A nanobody against a phage repressor protein

The target is a phage repressor protein, or possibly one domain of it: MVVNTQKLKGKIVEKNTTQENVAKLCGMDRTTFYRKMKKGGDDFTIGEIHSMVSGIPLTKDEAMEIFF

The starting binder is a nanobody of 126 residues: EVQLVESGGGLVQAGDSLRLSCTASGRTDFPGVVAWFRQAPGKEREFVSVIILFVDLTDYADSVRGRFSISADSAKNTVYLQMNSLKPEDTAVYYCAVPTKGRLRNLRIPEKYDHWGQGTQVTVSS

Residues are numbered sequentially along each chain, without antibody conventions. The site combines a largely hydrophobic patch on the target, including helical Ile46, Ile49, Val53, Met64 and Phe67 and terminal Phe68, with an acidic loop bearing Asp42 and Asp43. At the start, binder Phe54 and Leu104 lie on the patch, while binder Asp56 and Arg103 form salt bridges with target Lys60 and Asp43, respectively. All structures and effects on binding here are computed judgments of a modelled interface, not measurements.

The first variant combines V33P in CDR1, F54L in CDR2 and R105L in CDR3, and is predicted to impair binding. Originally, Val33 touches target Ile46, Phe54 covers target Ile49, His50, Val53 and Phe68, and Arg105 meets target Met1. The variant cannot be placed reliably, so the cause is unclear. The starting design remains the running best.

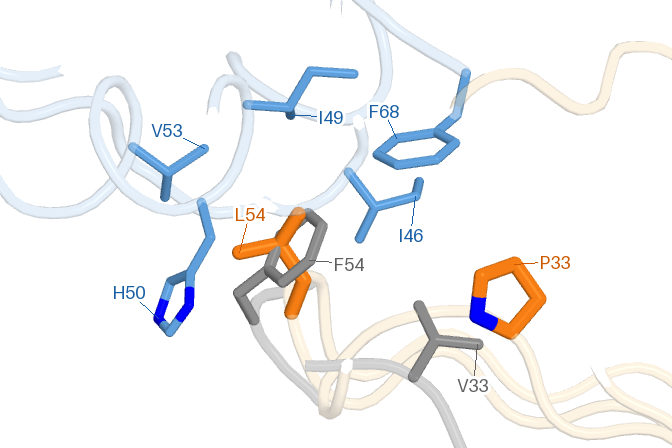
F54L and V33P near target Ile46, His50 and Phe68, with old side chains gray, new ones orange and target residues blue. Only one of the repeated predictions is pictured each time, with dashes for its possible hydrogen bonds; a bond that most other predictions lack is treated as absent in the text.

R103Y with L104V, both in CDR3, is predicted to be neutral. Tyrosine still rests against target Asp43 but gives up arginine's salt bridge and its hydrogen bond to the Asp42 backbone. The shorter valine retains target Ile46, Ile49 and Phe68 while losing Phe67. These lost contacts appear dispensable in this pose, but the pair is not adopted.

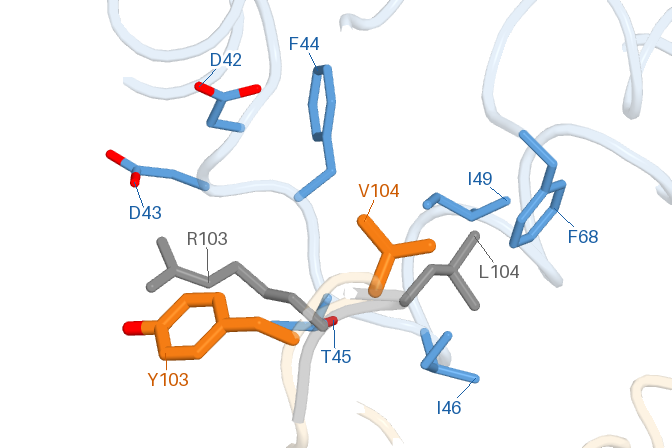
L104V and R103Y beside target Asp42, Asp43, Ile46, Ile49 and Phe68.

K101Y and G102L, also in CDR3, are expected to help. Lys101 only grazes target Thr45, whereas tyrosine lies against both Thr45 and Asp43. Leu102 supplies a side chain where glycine has none, reaching target Ile46, Ile49, Phe67 and Phe68. The pose shifts: the backbone hydrogen bond from position 102 moves from target Ile46 to Phe44, and binder Thr100 takes up the bond to Ile46. Added nonpolar burial plausibly explains the gain, and both substitutions enter the running best.

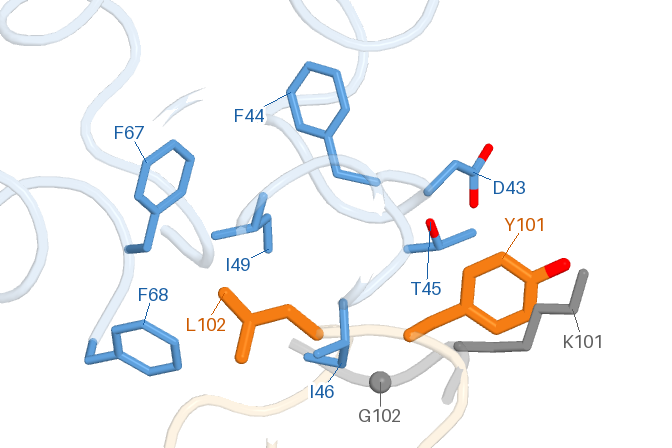
G102L and K101Y with target Asp43 through Ile46 and Phe68, the old binder laid onto the new pose.

With D56Y in CDR2 and P99Y in CDR3, the nanobody is much less likely to bind, by the model. The substitutions remove the charge that pairs with target Lys60 and a proline that touches target Ile46. No dependable pose emerges, though two bulky rings may be hard to accommodate. Neither is kept.

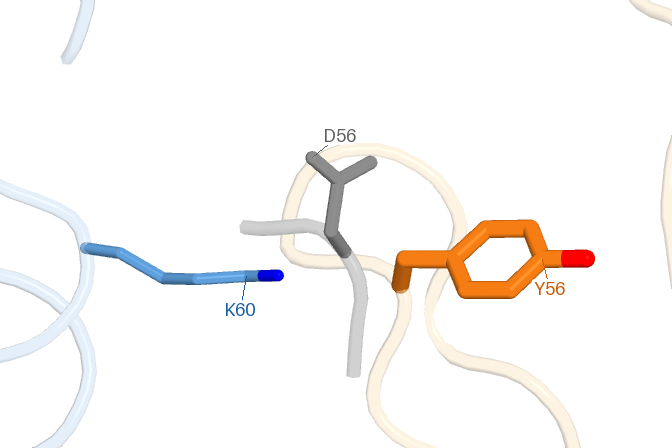
D56Y beside target Lys60.

The CDR3 pair R103A and R105F is predicted to be harmful. In the running best, Arg103 pairs with target Asp43 and Arg105 lies against target Val2 and Phe68. Removing two positive charges near an acidic loop could be costly, but the new contacts are uncertain, and the earlier loss of Arg103 is tolerated. Both arginines stay.

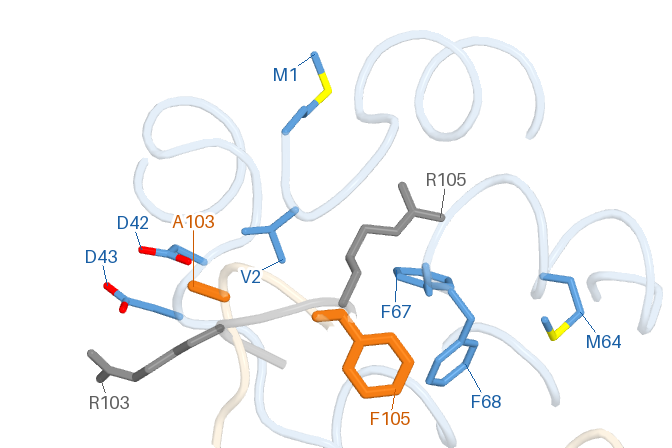
R105F and R103A near target Val2, Asp43 and Phe68, the variant laid onto the earlier design's pose.

F54Y together with L102F is expected to hurt badly. Both original side chains contact target Ile46, Ile49 and Phe68. An added hydroxyl and a larger ring may fit this shared hydrophobic surface poorly, although the variant has no trustworthy pose to show it. The pair is dropped.

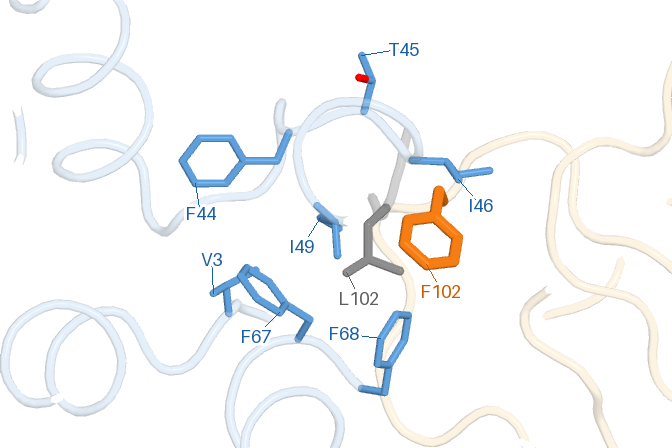
L102F among target Phe44, Ile46, Ile49, Phe67 and Phe68.

Pairing F54Y with V33T is predicted to be strongly deleterious. Each adds a hydroxyl to a side chain that touches target Ile46, and burying a hydroxyl without a partner costs energy. That explanation is tentative, since the variant's placement is unresolved and neither substitution is tested alone. The running best stands.

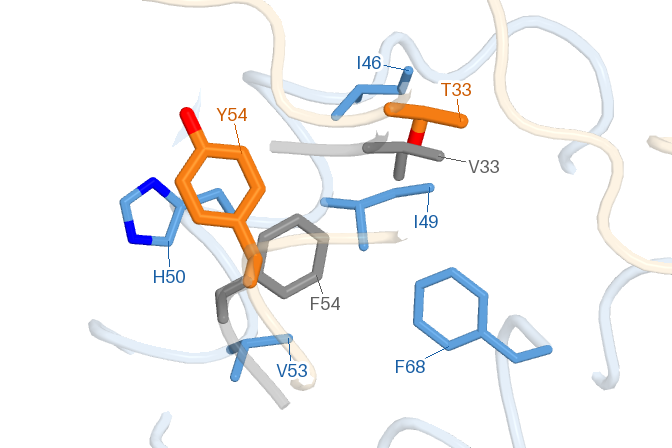
F54Y and V33T near target Ile46, Ile49, His50 and Val53.

P99Y with L102H is predicted to impair binding. Pro99 and Leu102 both meet target Ile46, and the leucine extends to target Phe67 and Phe68. Polar histidine is probably a poor match for that surface, and replacing proline may reshape CDR3. The variant yields no reliable geometry and is set aside.

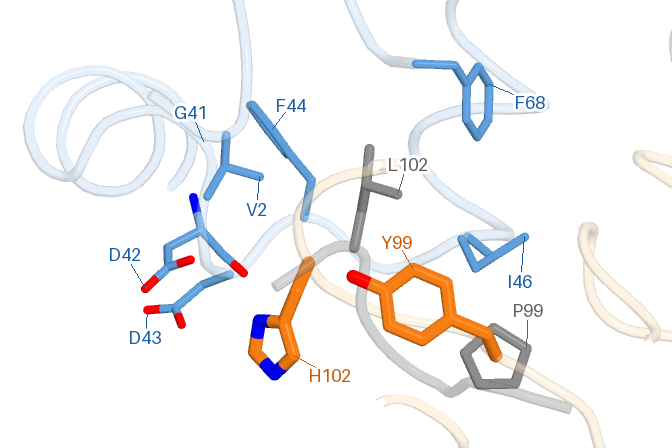
L102H and P99Y near target Phe44, Ile46 and Phe68, the variant laid onto the earlier design's pose.

G32L, I52L and R105G, one in each CDR, make binding less likely in the model. Beforehand, Gly32 just brushes target Ile46, Ile52 touches target Phe68, and Arg105 touches target Val2 and Phe68. Glycine removes that last side chain entirely, but without a credible pose the loss cannot be traced. None is carried forward.

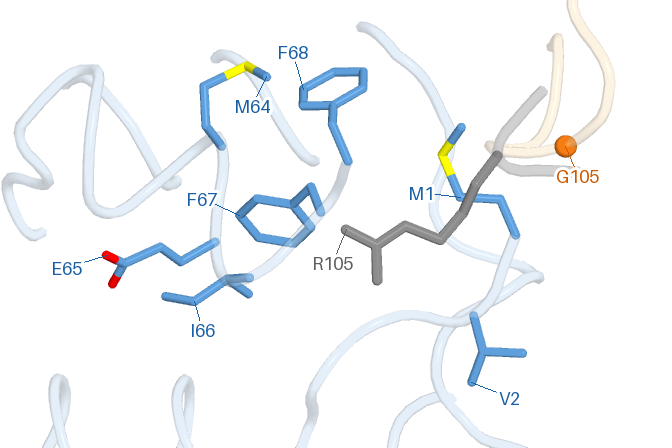
R105G near target Met1, Val2 and Phe68.

The combination G32L, V55D and D56G is predicted to be very harmful. Besides enlarging residue 32, it puts a carboxylate where Val55 meets target Lys60 and Met64, and removes the Asp56 salt bridge to that lysine. Charge against methionine is a plausible liability, though the new arrangement is uncertain. The running best is unchanged.

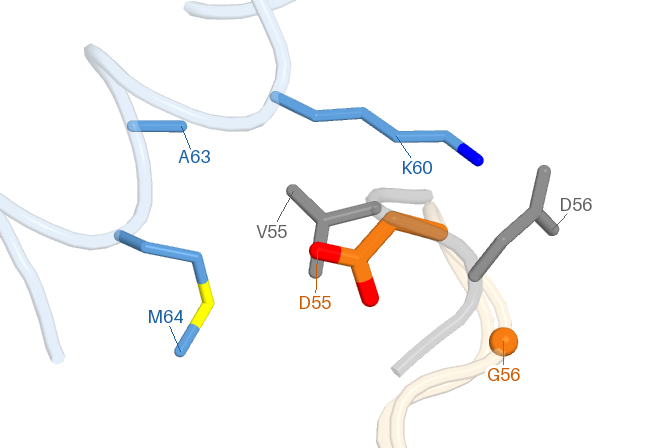
V55D and D56G beside target Lys60, Ala63 and Met64.

L57M in CDR2, with L107I and R108Y in CDR3, is predicted to improve binding greatly. Leu57 contacts target Met64, and the longer, flexible methionine reaches Phe68 as well. Ile107 gains a contact with target Ile46, while neither residue at 108 touches the target consistently. The pose shifts, so that binder Phe54 leaves target Phe68 and binder Leu102 centres on target Ile46, with a backbone hydrogen bond to it. Binder Arg105 now bonds to the backbone of target Asp42 and forms a salt bridge with Asp43. The gain may owe as much to this rearrangement as to any one side chain. All three substitutions join the running best.

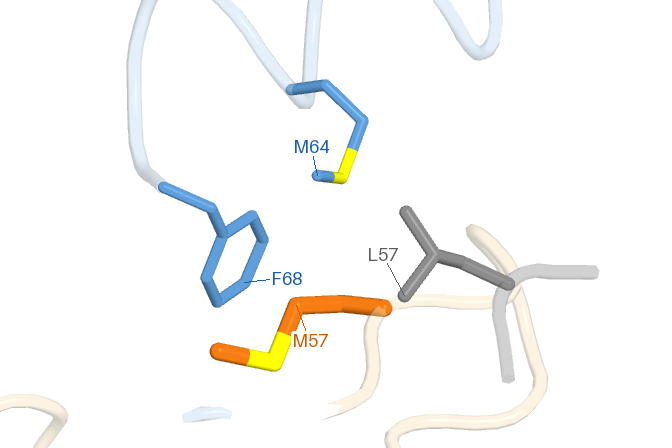
L57M beside target Met64 and Phe68.

V55I, L102R and R105T together are expected to hurt severely. Ile55 adds a contact with target Lys60, but Arg102 loses leucine's packing and backbone bond with target Ile46 and only skims the acidic loop. Thr105 leaves that loop for target Met1 and Val2 as the pose moves. The likely cost is the loss of two CDR3 anchors, and the variant is discarded.

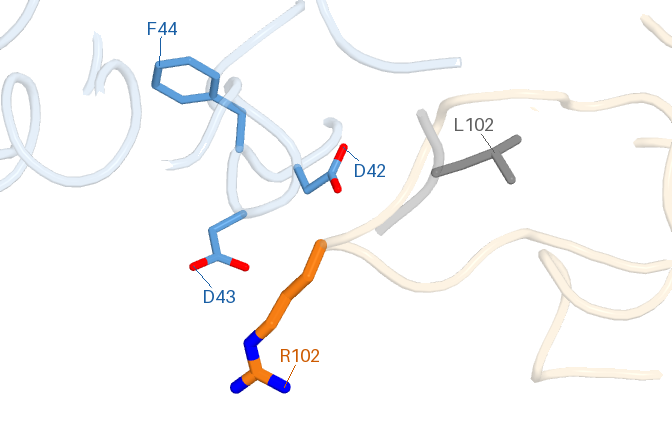
L102R near target Asp42, Asp43 and Phe44, the old binder laid onto the new pose.

A variant carrying R103Q, R105S and I107V is far less likely to bind, by the model. Glutamine and serine both hydrogen-bond to the backbone of the target's acidic loop, and valine retains target Ile46, but both salt bridges to target Asp43 disappear. Neutral hydrogen bonds seem a poor replacement for positive charge here. These substitutions are not kept.

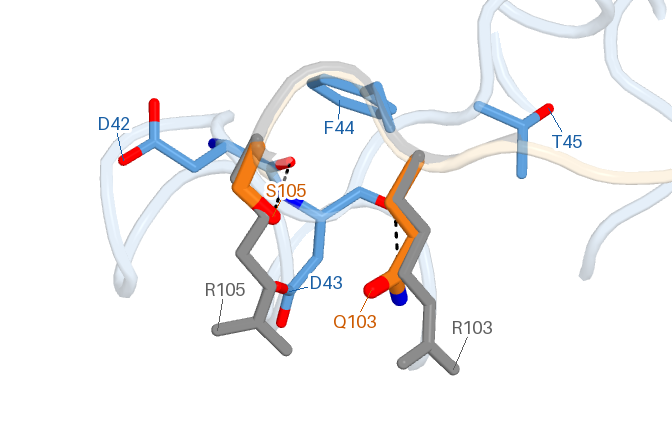
R103Q and R105S beside target Asp42 through Thr45.

I52L with F54K, both in CDR2, is predicted to be beneficial. Leu52 preserves the contacts with target Ile46 and Phe68. Lys54 keeps only target His50, giving up Ile46, Ile49 and Val53. Meanwhile binder Val55 moves from target Met64 and Phe68 to His50 and Val53, and the backbone of binder Pro31 gains a hydrogen bond to that histidine. These adjustments may compensate for the missing ring, though the contacts do not fully explain a gain. This variant becomes the running best.

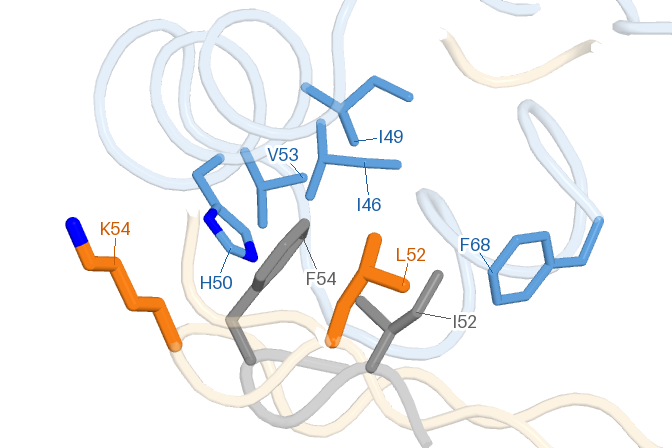
F54K and I52L with target Ile46, His50, Val53 and Phe68.

G32L with R105G is predicted to be deleterious. Leu32 makes fuller contact with target His50, but the hydrogen bond from binder Pro31 is lost. Gly105 keeps the backbone bond to target Asp42 while forfeiting arginine's salt bridges, which by now reach both Asp42 and Asp43. Either loss could matter, and the pair is left behind.

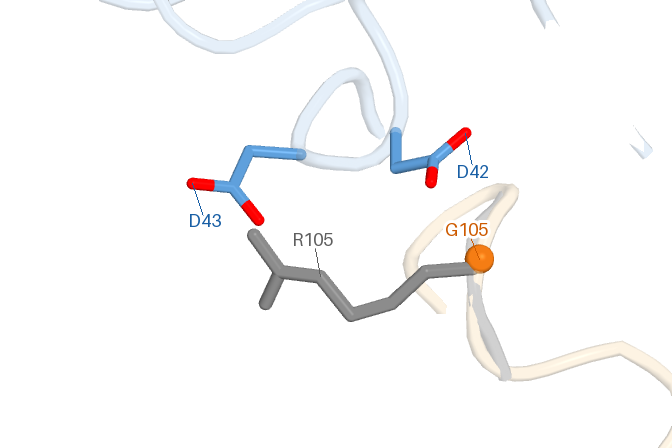
R105G beside target Asp42 and Asp43.

P31V and R105F are predicted to impair binding sharply. Val31 loses proline's close contact with target Ile46 and the hydrogen bond to target His50. Phe105 retains the backbone bond and still lies against both target aspartates, but cannot pair with their charges. Filling the space therefore seems insufficient, although the CDR1 substitution may share the blame. Neither is adopted.

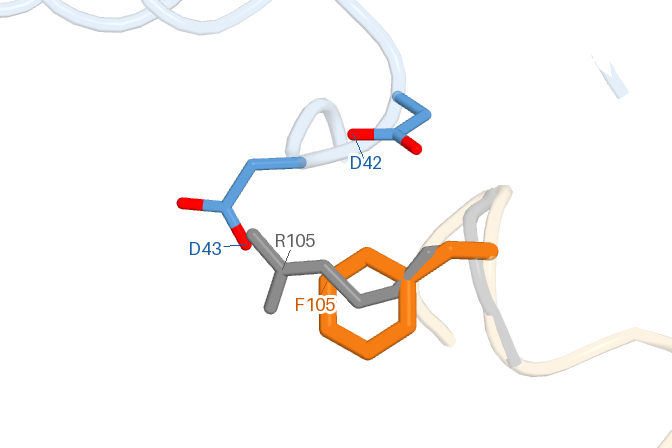
R105F beside target Asp42 and Asp43.

D56G with M57L is predicted to be harmless, with no clear gain. Gly56 keeps a backbone hydrogen bond to target Lys60 without the salt bridge. Leu57 covers target Ala63, Met64 and Phe68 as methionine does, and also touches Lys60. Unless the two effects cancel, neither the salt bridge nor methionine itself appears essential in this pose. The running best is retained.

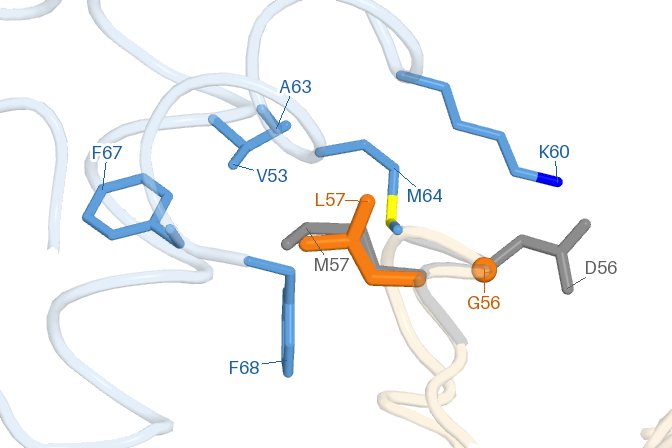
M57L and D56G near target Lys60, Ala63, Met64 and Phe68.

The best design overall carries I52L, F54K, L57M, K101Y, G102L, L107I and R108Y. Its interface is modelled with confidence, and it is predicted to be far more likely to bind than the starting nanobody.

Its sequence is: EVQLVESGGGLVQAGDSLRLSCTASGRTDFPGVVAWFRQAPGKEREFVSVILLKVDMTDYADSVRGRFSISADSAKNTVYLQMNSLKPEDTAVYYCAVPTYLRLRNIYIPEKYDHWGQGTQVTVSS

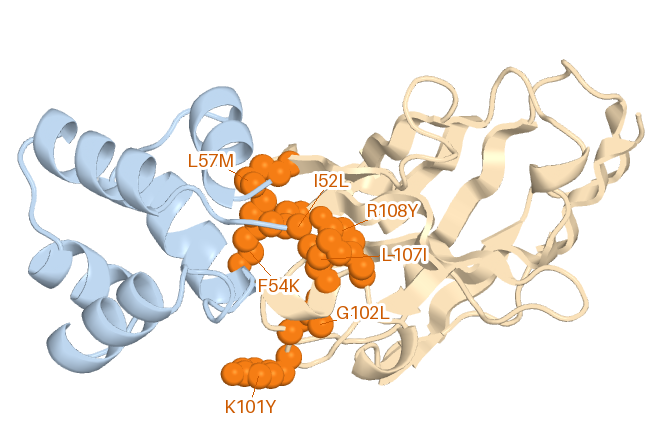
The whole final complex, with the target pale blue, the binder pale orange and side chains that differ from the start shown as orange spheres.

Against this target, the predictions favor a binder that covers the hydrophobic patch while bringing positive charge to the acidic loop. In CDR3, that means Leu102 on target Ile46 and Leu104 on target Ile49, Phe67 and Phe68, each supported by a backbone hydrogen bond, with Tyr101 against target Thr45. Binder Arg103 and Arg105 supply the charge. The case is stronger for Arg105, since every variant replacing it fares worse, though always alongside other substitutions. In CDR1 and CDR2, the predictions favor Pro31 and Val33 beside target Ile46 and nonpolar side chains at 52, 55 and 57. Position 54 can hold lysine beside target His50, and the charge at 56 appears optional in the final pose.

On the evidence of combined substitutions, the predictions disfavor aromatic or charged residues at binder position 102, neutral ones at 105, tyrosine at 54 or 99, leucine at 32 and aspartate at 55. Because the modelled pose moves as the sequence changes, each preference holds most firmly in the setting where it arises.